# Antibody Fv substitutions against an NrdH-like glutaredoxin

The binder covers a patch of an NrdH-like glutaredoxin made up of its N-terminal segment, the exposed face of several strands, a glycine-rich turn and the edge of a helix. All structures and changes in binding described here are computed predictions, not measurements.

Target: MLYEPLMTVYTKPADAVPVCQQCNATKRKLDQLQKDGKLAMYVSIDVTDPANAHVLEMLEARGVRQTPYVIVTQEKGGEGTTELDAWGGYIPDKLVEWAR

Starting Fv: VH: QVQLQQSDAELVKPGASVKISCKASGYTFTDYEMHWAKQKPEQGLEWIGYIDPDDGKTKYNEKFKGKATLTADKSSSTAYMQLNSLTSEDSAVYFCKRQGLRHWGQGTTLTVSS VL: DIQMTQSPASLSVSVGETVTITCRASENIHIFLAWYQQKQGKSPQLLVYAAYGLADGVPSRFSGSGSGTQYSLKINSLQSEDFGSYYCQHKWSSPSTFGGGTRLEIK

Computed backbone of the complex, before any changes:
């Protein structure tokens, strides 16, 4: 596989009520990793945006009951895309692991 | 910087074959698949297939099996697409695209004229 | 194979308007969809990856969204340089098919 893993973060915005402290911590850590040159890209999806209502159905089908939730995937060229890892909450060691 | 430089425009007769090249620079050629796409003037993009330059593995869109043949030369960092039994339906712009986010060749215009 | 249905096929709009372009996949593509912009005579250029991620240098007036089989590209406050053609492509499985395209023209 020649394409770097992608972290997709299902999250609430900074101004969510009630505040999602773990969402905010996750965003800050990922932004720091990008600023430090250790992470090229990640995707953040606001689960509270009405346009993203279908995302909640996907998360529910996975049994996910918390934000942030992170799914790590990798494009395998002509074999398609594979999920490598997933977790809920703020787990900085996993963010660092997949940033490398 | 990554660059994909395609061969010049071709004008060919029906029934002939053509081989379009895509020379890669700025990265390790064998680390990434090379994909190819077709674009006819009033139509969208069609994915043709890919080649893995490391081992020569290919995969083709069913529409292009027998029409297109993809090869790669590691020593020159160049991918090739041969198109056979040309008809006017093959007149199009053909692009190479490296696996990943953003790197396209500039396109090669093929005109098949009777 | 996964079929991509893109709409509308063309739009005629004025600078400053907001535009939404959609792609529907025949199967779940799990957000692995790219959006490209193509100017006449040029190669496609990446705008959005993984349905949501803006490529480097892409203005913030562009945004992508979607999951499952439904995806959208939105352009807020259209600028003159935004006219051209737009394509989606899924990257979930082989073959990585394209949508039929949307030609965005000045009114």
């Amino acid at each position: 596989m020649l394409y770097e893993p992608l972290m997709t973060v299902y999250t609430k915005p900074a101004d969510a009520v009630p505040v999602c402290q773990q969402c905010n911590a996750t965003k800050r850590k990922l932004d720091q990793l990008q600023k430090d040159g250790k992470l090229a890209m990640y995707v953040s999806i606001d689960v509270t945006d009405p346009a993203n209502a279908h995302v909640l159905e996907m998360l529910e089908a996975r049994g996910v009951r918390q934000t942030p939730y992170v799914i790590v995937t990798q494009e395998k060229g002509g074999e398609g895309t594979t999920e490598l890892d997933a977790w809920g909450g703020y787990i900085p060691d996993k963010l660092v692991e997949w940033a490398r | 910087q990554v660059q994909l430089q395609q061969s010049d425009a071709e004008l060919v007769k029906p029934g002939a074959s053509v081989k379009i090249s895509c020379k890669a620079s700025g990265y390790t050629f064998t680390d990434y698949e090379m994909h190819w796409a077709k674009q006819k003037p009033e139509q969208g993009l069609e994915w043709i297939g890919y080649i893995d330059p490391d081992d020569g593995k290919t995969k083709y869109n069913e529409k292009f099996k027998g029409k297109a043949t993809l090869t790669a030369d590691k020593s020159s960092s160049t991918a090739y697409m041969q198109l056979n039994s040309l008809t006017s339906e093959d007149s199009a712009v053909y692009f190479c695209k490296r696996q990943g986010l953003r790197h396209w060749g500039q396109g090669t215009t093929l005109t098949v004229s009777s | 194979d996964i079929q991509m249905t893109q709409s509308p096929a063309s739009l005629s709009v004025s600078v400053g308007e907001t535009v939404t372009i959609t792609c529907r996949a025949s199967e779940n593509i799990h957000i692995f969809l790219a959006w490209y912009q193509q100017k006449q005579g040029k190669s496609p250029q990446l705008l959005v990856y993984a349905a949501y991620g803006l490529a480097d240098g892409v203005p913030s007036r562009f945004s992508g969204s979607g999951s499952g089989t439904q995806y959208s590209l939105k352009i807020n406050s259209l600028q003159s340089e935004d006219f051209g053609s737009y394509y989606c492509q899924h990257k979930w499985s082989s073959p990585s098919t394209f949508g039929g395209g949307t030609r965005l023209e000045i009114k």

Binder residues are marked VH or VL, and unmarked residues belong to the target. Numbering is sequential along each chain. Each candidate is built on, and compared with, the best design so far.

Candidate 1. VH Q99→I, in CDR-H3, improves predicted binding. The glutamine rests against G77, whereas the isoleucine packs on Y3 and E75. A branched hydrocarbon probably suits the aromatic ring and the nonpolar stem of the glutamate. VH K59 also gains a salt bridge to E79, and VL I31 reaches I45. The substitution is kept.

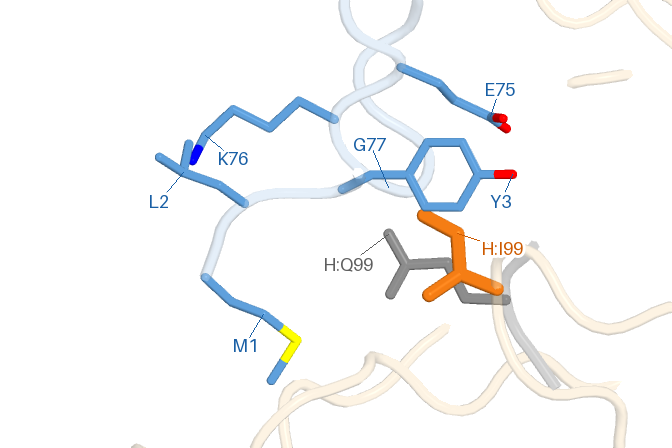
VH Q99→I near target Y3, E75 and G77, with the old side chain gray, the new one orange and target residues blue. Each close-up shows one of several predicted models, with close polar atoms joined by dashes; the text follows the consensus of the predictions, so the two can differ.

Candidate 2. With VL Y52→E in CDR-L2, predicted binding is reduced. The tyrosine lies across V43 and I45 and hydrogen-bonds to N52; glutamate keeps only the I45 contact, and the VH K59 salt bridge disappears. A shorter, acidic side chain seems a poor cover for this hydrophobic pair.

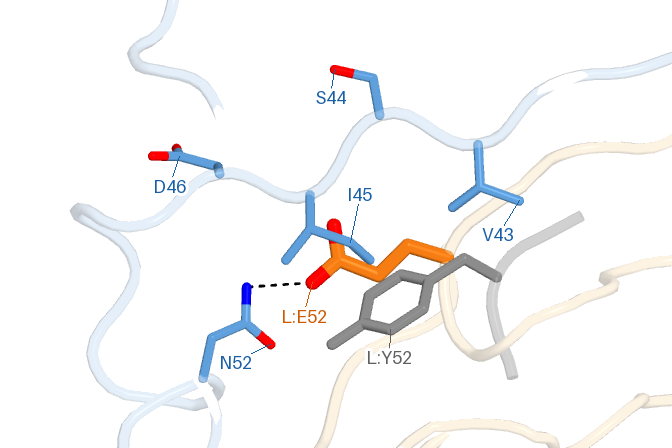
VL Y52→E beside target V43, I45 and N52.

Candidate 3. VH Y50→H, in CDR-H2, is expected to give a weaker binder. Tyrosine packs on G78 and hydrogen-bonds to E79, but histidine only grazes them, probably for lack of reach. VL Y49 also loses V43, and VL Y52 its bond to N52.

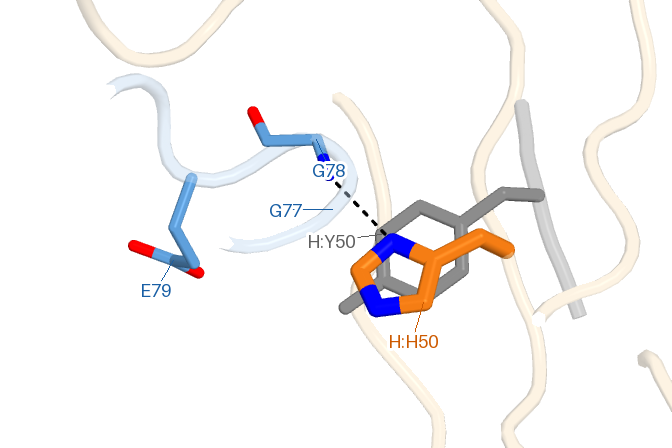
VH Y50→H beside target G78 and E79.

Candidate 4. The predicted effect of VL G53→Y, in CDR-L2, is strongly negative. Where glycine hardly meets V43, tyrosine packs on M41 and V43 and bonds to the Y42 backbone. However, VL Y49 loses V43, VL I31 trades I45 for V43, and VH I99 loses E75. The ring may displace its neighbours, though the contacts alone do not explain so large a drop.

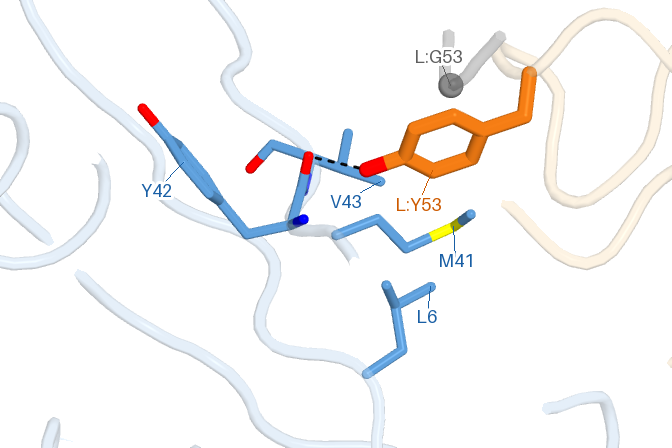
VL G53→Y near target M41, Y42 and V43.

Candidate 5. Together, VH E33→L in CDR-H1 and VL I31→P in CDR-L1 sharply reduce predicted binding. The original residues touch G77 and I45, respectively, and the new design cannot be placed reliably on the target. Leucine removes a charge and proline constrains the backbone, but their effects cannot be separated.

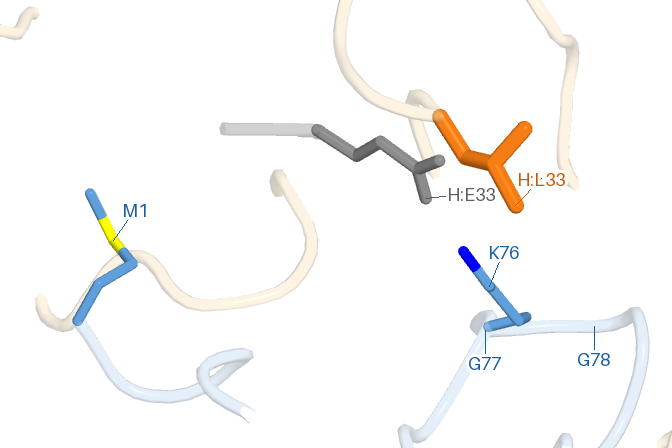
VH E33→L near target K76, G77 and G78.

Candidate 6. Pairing VH D52→S in CDR-H2 with VL S94→D in CDR-L3 is expected to give a much weaker binder. VH D52 has no steady contact, while VL S94 hydrogen-bonds to the G78 backbone. No dependable binding position emerges afterwards. An aspartate close to E79 could be repelled, although either substitution may be responsible.

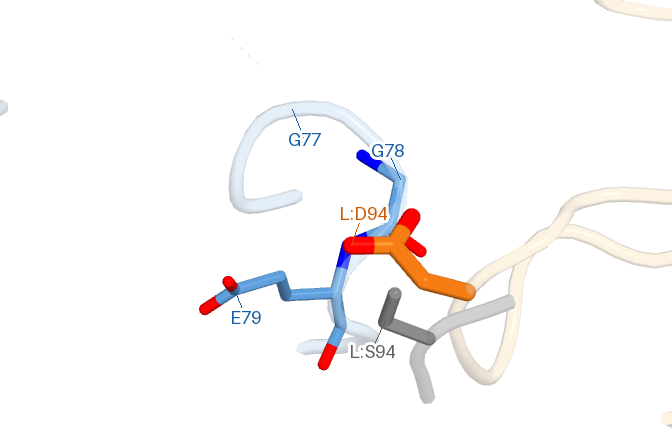
VL S94→D beside target G78 and E79.

Candidate 7. For VL Y52→R, the predicted effect is positive. Arginine preserves the packing on V43 and I45 and the bond to N52, so a long side chain with a polar tip appears able to replace the ring. VL F32 and VL A50 gain L6, and VL Y49 bonds to the Y42 backbone, while VL S67 leaves H54. The arginine is carried forward.

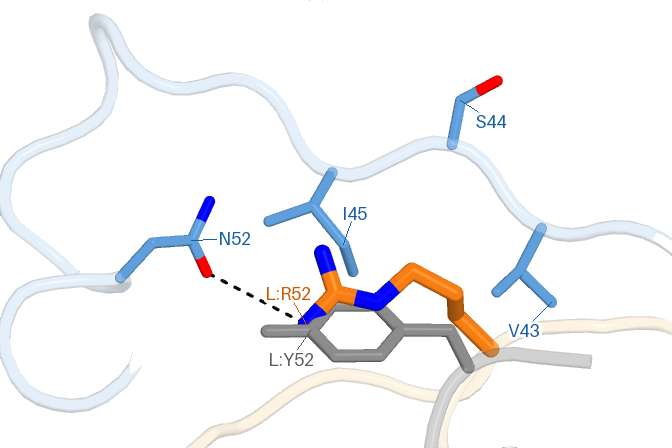
VL Y52→R beside target V43, I45 and N52.

Candidate 8. VH E33→D reduces predicted binding. Glutamate packs on Y3 and hydrogen-bonds to the G77 backbone, while aspartate merely brushes G77. Since the charge is the same, the missing methylene, and with it reach, is the likely cause.

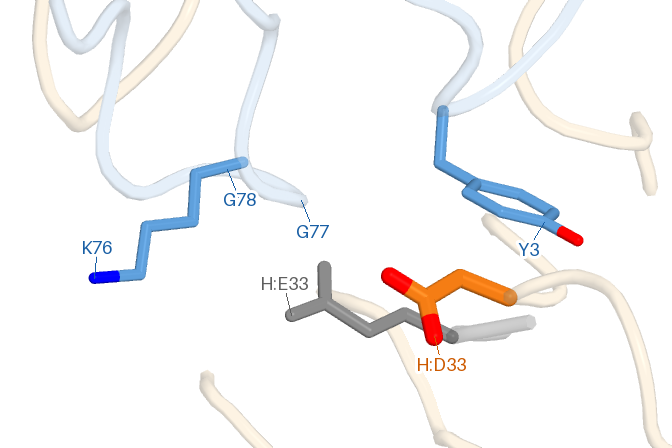
VH E33→D near target Y3 and G77.

Candidate 9. With VH G100→F in CDR-H3, predicted binding is greatly reduced. The glycine has no lasting contact, and the phenylalanine design has no reliable placement, so contacts offer no explanation. A purely nonpolar ring may be poorly suited to the surroundings of E4 and E75.

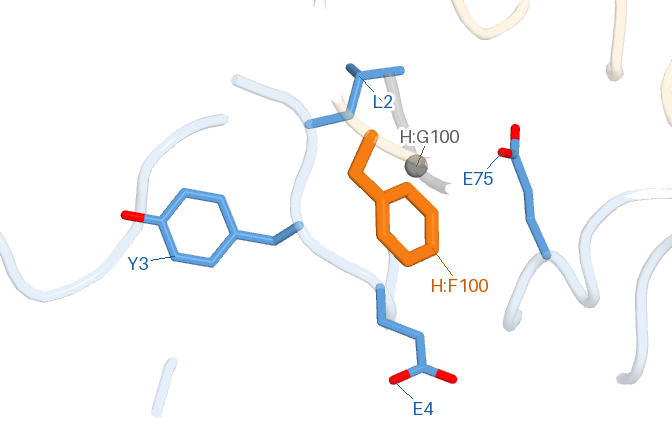
VH G100→F near target Y3, E4 and E75.

Candidate 10. The combination of VL R52→Y and VL S94→G is expected to be a weaker binder. The restored tyrosine holds V43 but misses I45 and N52, and glycine gives up serine's bond to G78 and packing on E79. The binder shifts, and VH E33 loses its bond to G77. Both sites lose contacts, so both may contribute.

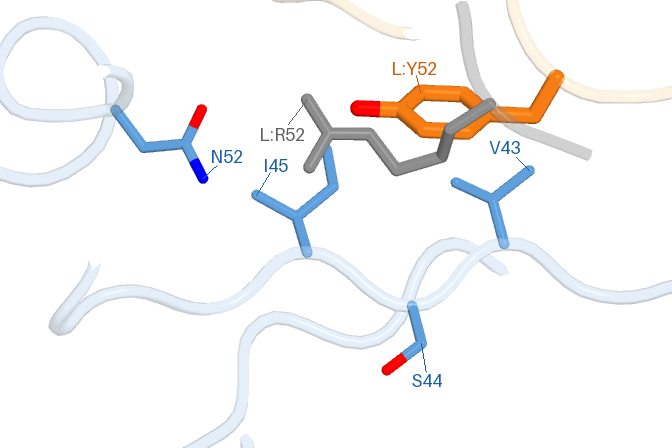
VL R52→Y beside target V43, I45 and N52.

Candidate 11. VL F32→K, in CDR-L1, has a large negative predicted effect. Phenylalanine spans L6, T73 and T81; with lysine, the position of the binder is uncertain. A flexible, charged chain is probably a poor replacement for a flat ring on these leucine and threonine side chains.

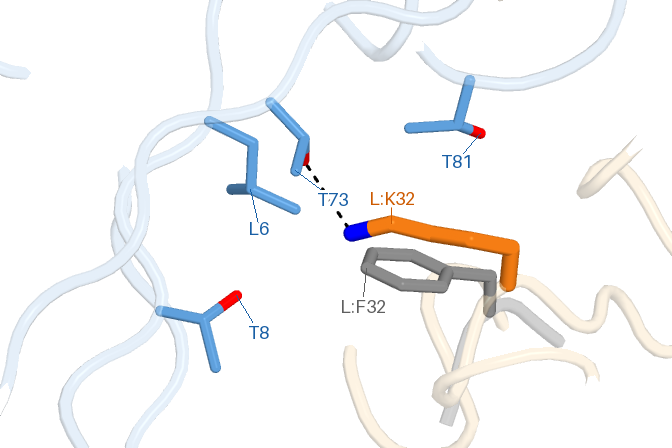
VL F32→K near target L6, T73 and T81.

Candidate 12. With VL H30→Y in CDR-L1 and VL S93→K in CDR-L3, predicted binding is improved. The tyrosine just reaches H54, where histidine has no steady contact, and the lysine, like serine, only skims E79 and G80. Elsewhere, VL I31 gains T8, and VL Y49 packs on Y42 and bonds to Q34. The benefit may be indirect or electrostatic and cannot be assigned to either substitution. Both are kept.

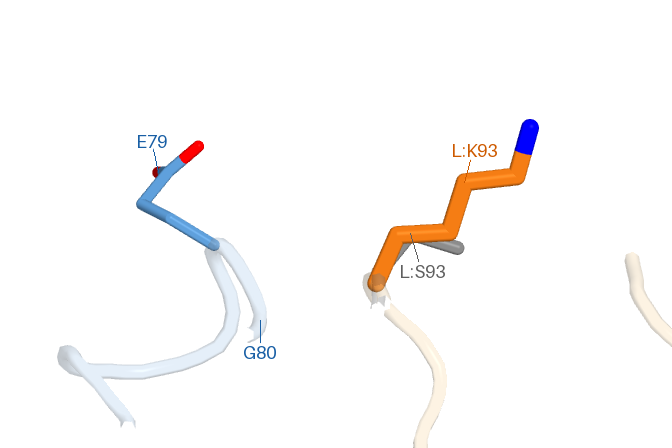
VL S93→K beside target E79 and G80.

Candidate 13. VH G100→Y together with VL F32→Y is expected to give a stronger binder. Unlike the glycine, VH Y100 packs on Y3, E4 and M41 and hydrogen-bonds to the backbones of E4 and E75. VL Y32 retains L6, T73 and T81. VH D31 gains L2 and VL N28 gains H54, while VH L101 loses M41 and VL Y49 its Q34 bond and Y42 packing. A hydroxyl may explain the contrast with VH F100, but neither tyrosine is tested alone. Both are carried forward.

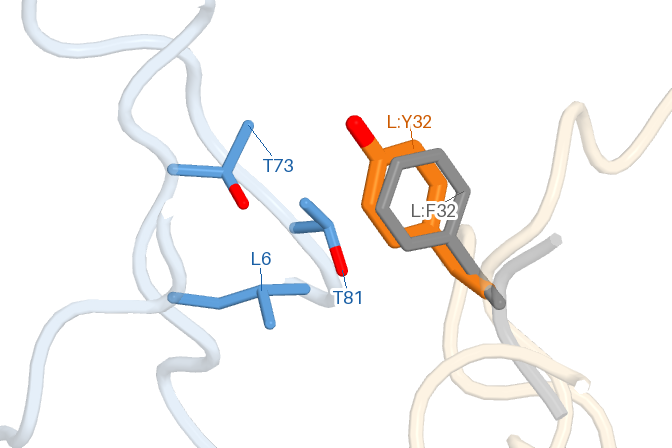
VL F32→Y near target L6, T73 and T81.

Candidate 14. Predicted binding is much reduced by VL I31→L with VL Y32→P. Leucine keeps T8 and I45 and adds V43. Proline abandons the ring's packing on L6, T73 and T81, making only glancing contact with E75 and T81, and VH K59 loses G78. The missing ring is the likelier cause, though it is not isolated.

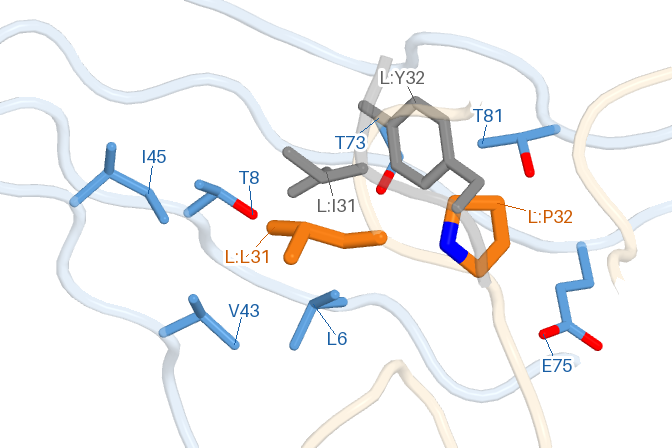
VL I31→L and VL Y32→P near target L6, T8, I45, T73 and T81.

Candidate 15. VH E33→Y with VL Y32→T has a strongly negative predicted effect. VH Y33 packs on and bonds to K76, in place of glutamate's bonds to Y3 and G77. The small threonine retains only T81, and VH D31 and VH Y32 both lose L2. New contacts from VH Y50 to E79 apparently cannot offset losses at both sites.

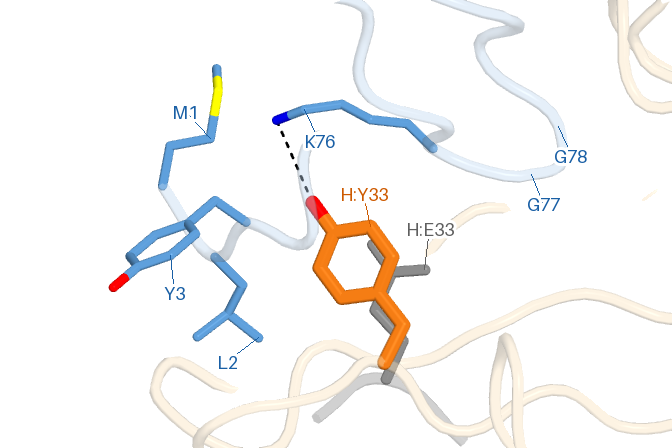
VH E33→Y near target Y3, K76 and G77.

Candidate 16. VH P53→I, in CDR-H2, leaves predicted binding essentially unchanged. Both residues sit at the fringe of M1, which suggests that this position contributes little. VL N28 loses its H54 contacts without evident cost. The substitution is not kept.

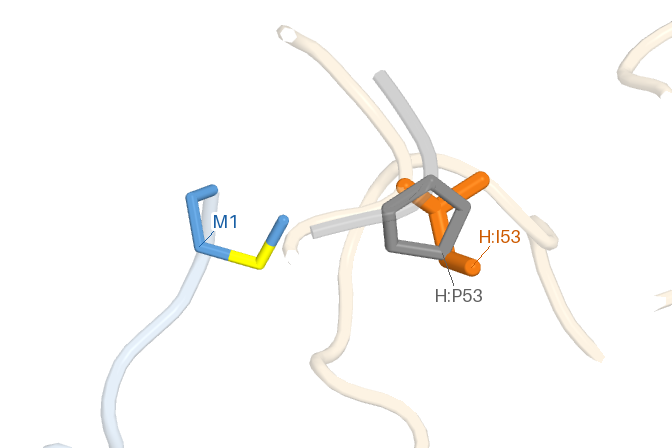
VH P53→I beside target M1.

The best design overall is candidate 13, which carries VH Q99→I and G100→Y, and VL H30→Y, F32→Y, Y52→R and S93→K. Its interface is modelled with confidence, and its predicted binding is greatly improved over the start.

Final Fv: VH: QVQLQQSDAELVKPGASVKISCKASGYTFTDYEMHWAKQKPEQGLEWIGYIDPDDGKTKYNEKFKGKATLTADKSSSTAYMQLNSLTSEDSAVYFCKRIYLRHWGQGTTLTVSS VL: DIQMTQSPASLSVSVGETVTITCRASENIYIYLAWYQQKQGKSPQLLVYAARGLADGVPSRFSGSGSGTQYSLKINSLQSEDFGSYYCQHKWKSPSTFGGGTRLEIK

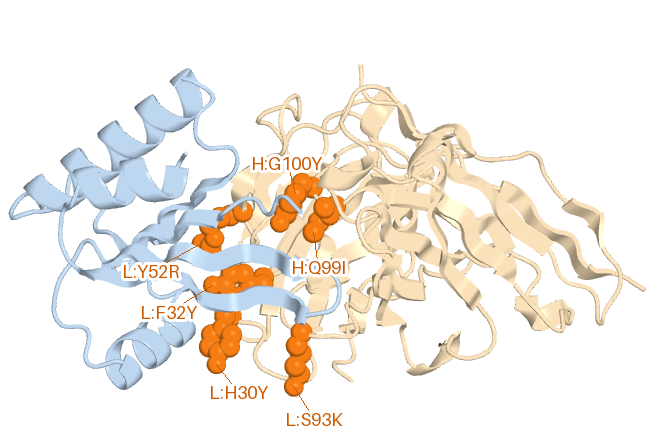
The final complex, with the target pale blue, the binder pale orange and side chains that differ from the start as orange spheres.

On the strand face, the predictions favor an aromatic ring at VL 32 over L6, T73 and T81, and a long side chain at VL 52 across V43 and I45, with arginine ahead of tyrosine. VL I31 and VL Y49 complete this nonpolar cover. Around Y3, E4 and E75, they favor isoleucine at VH 99 and tyrosine at VH 100, the latter seen only alongside VL Y32. The turn from G77 to E79 suits polar groups with enough reach: VH E33, VH Y50, VH K59 and VL S94. VL K91 adds a salt bridge to E75 and, with VL W92, backbone bonds to T81.

The predictions argue against shortening VH E33 or VH Y50, removing the ring at VL 32, and placing glutamate at VL 52, tyrosine at VL 53 or phenylalanine at VH 100.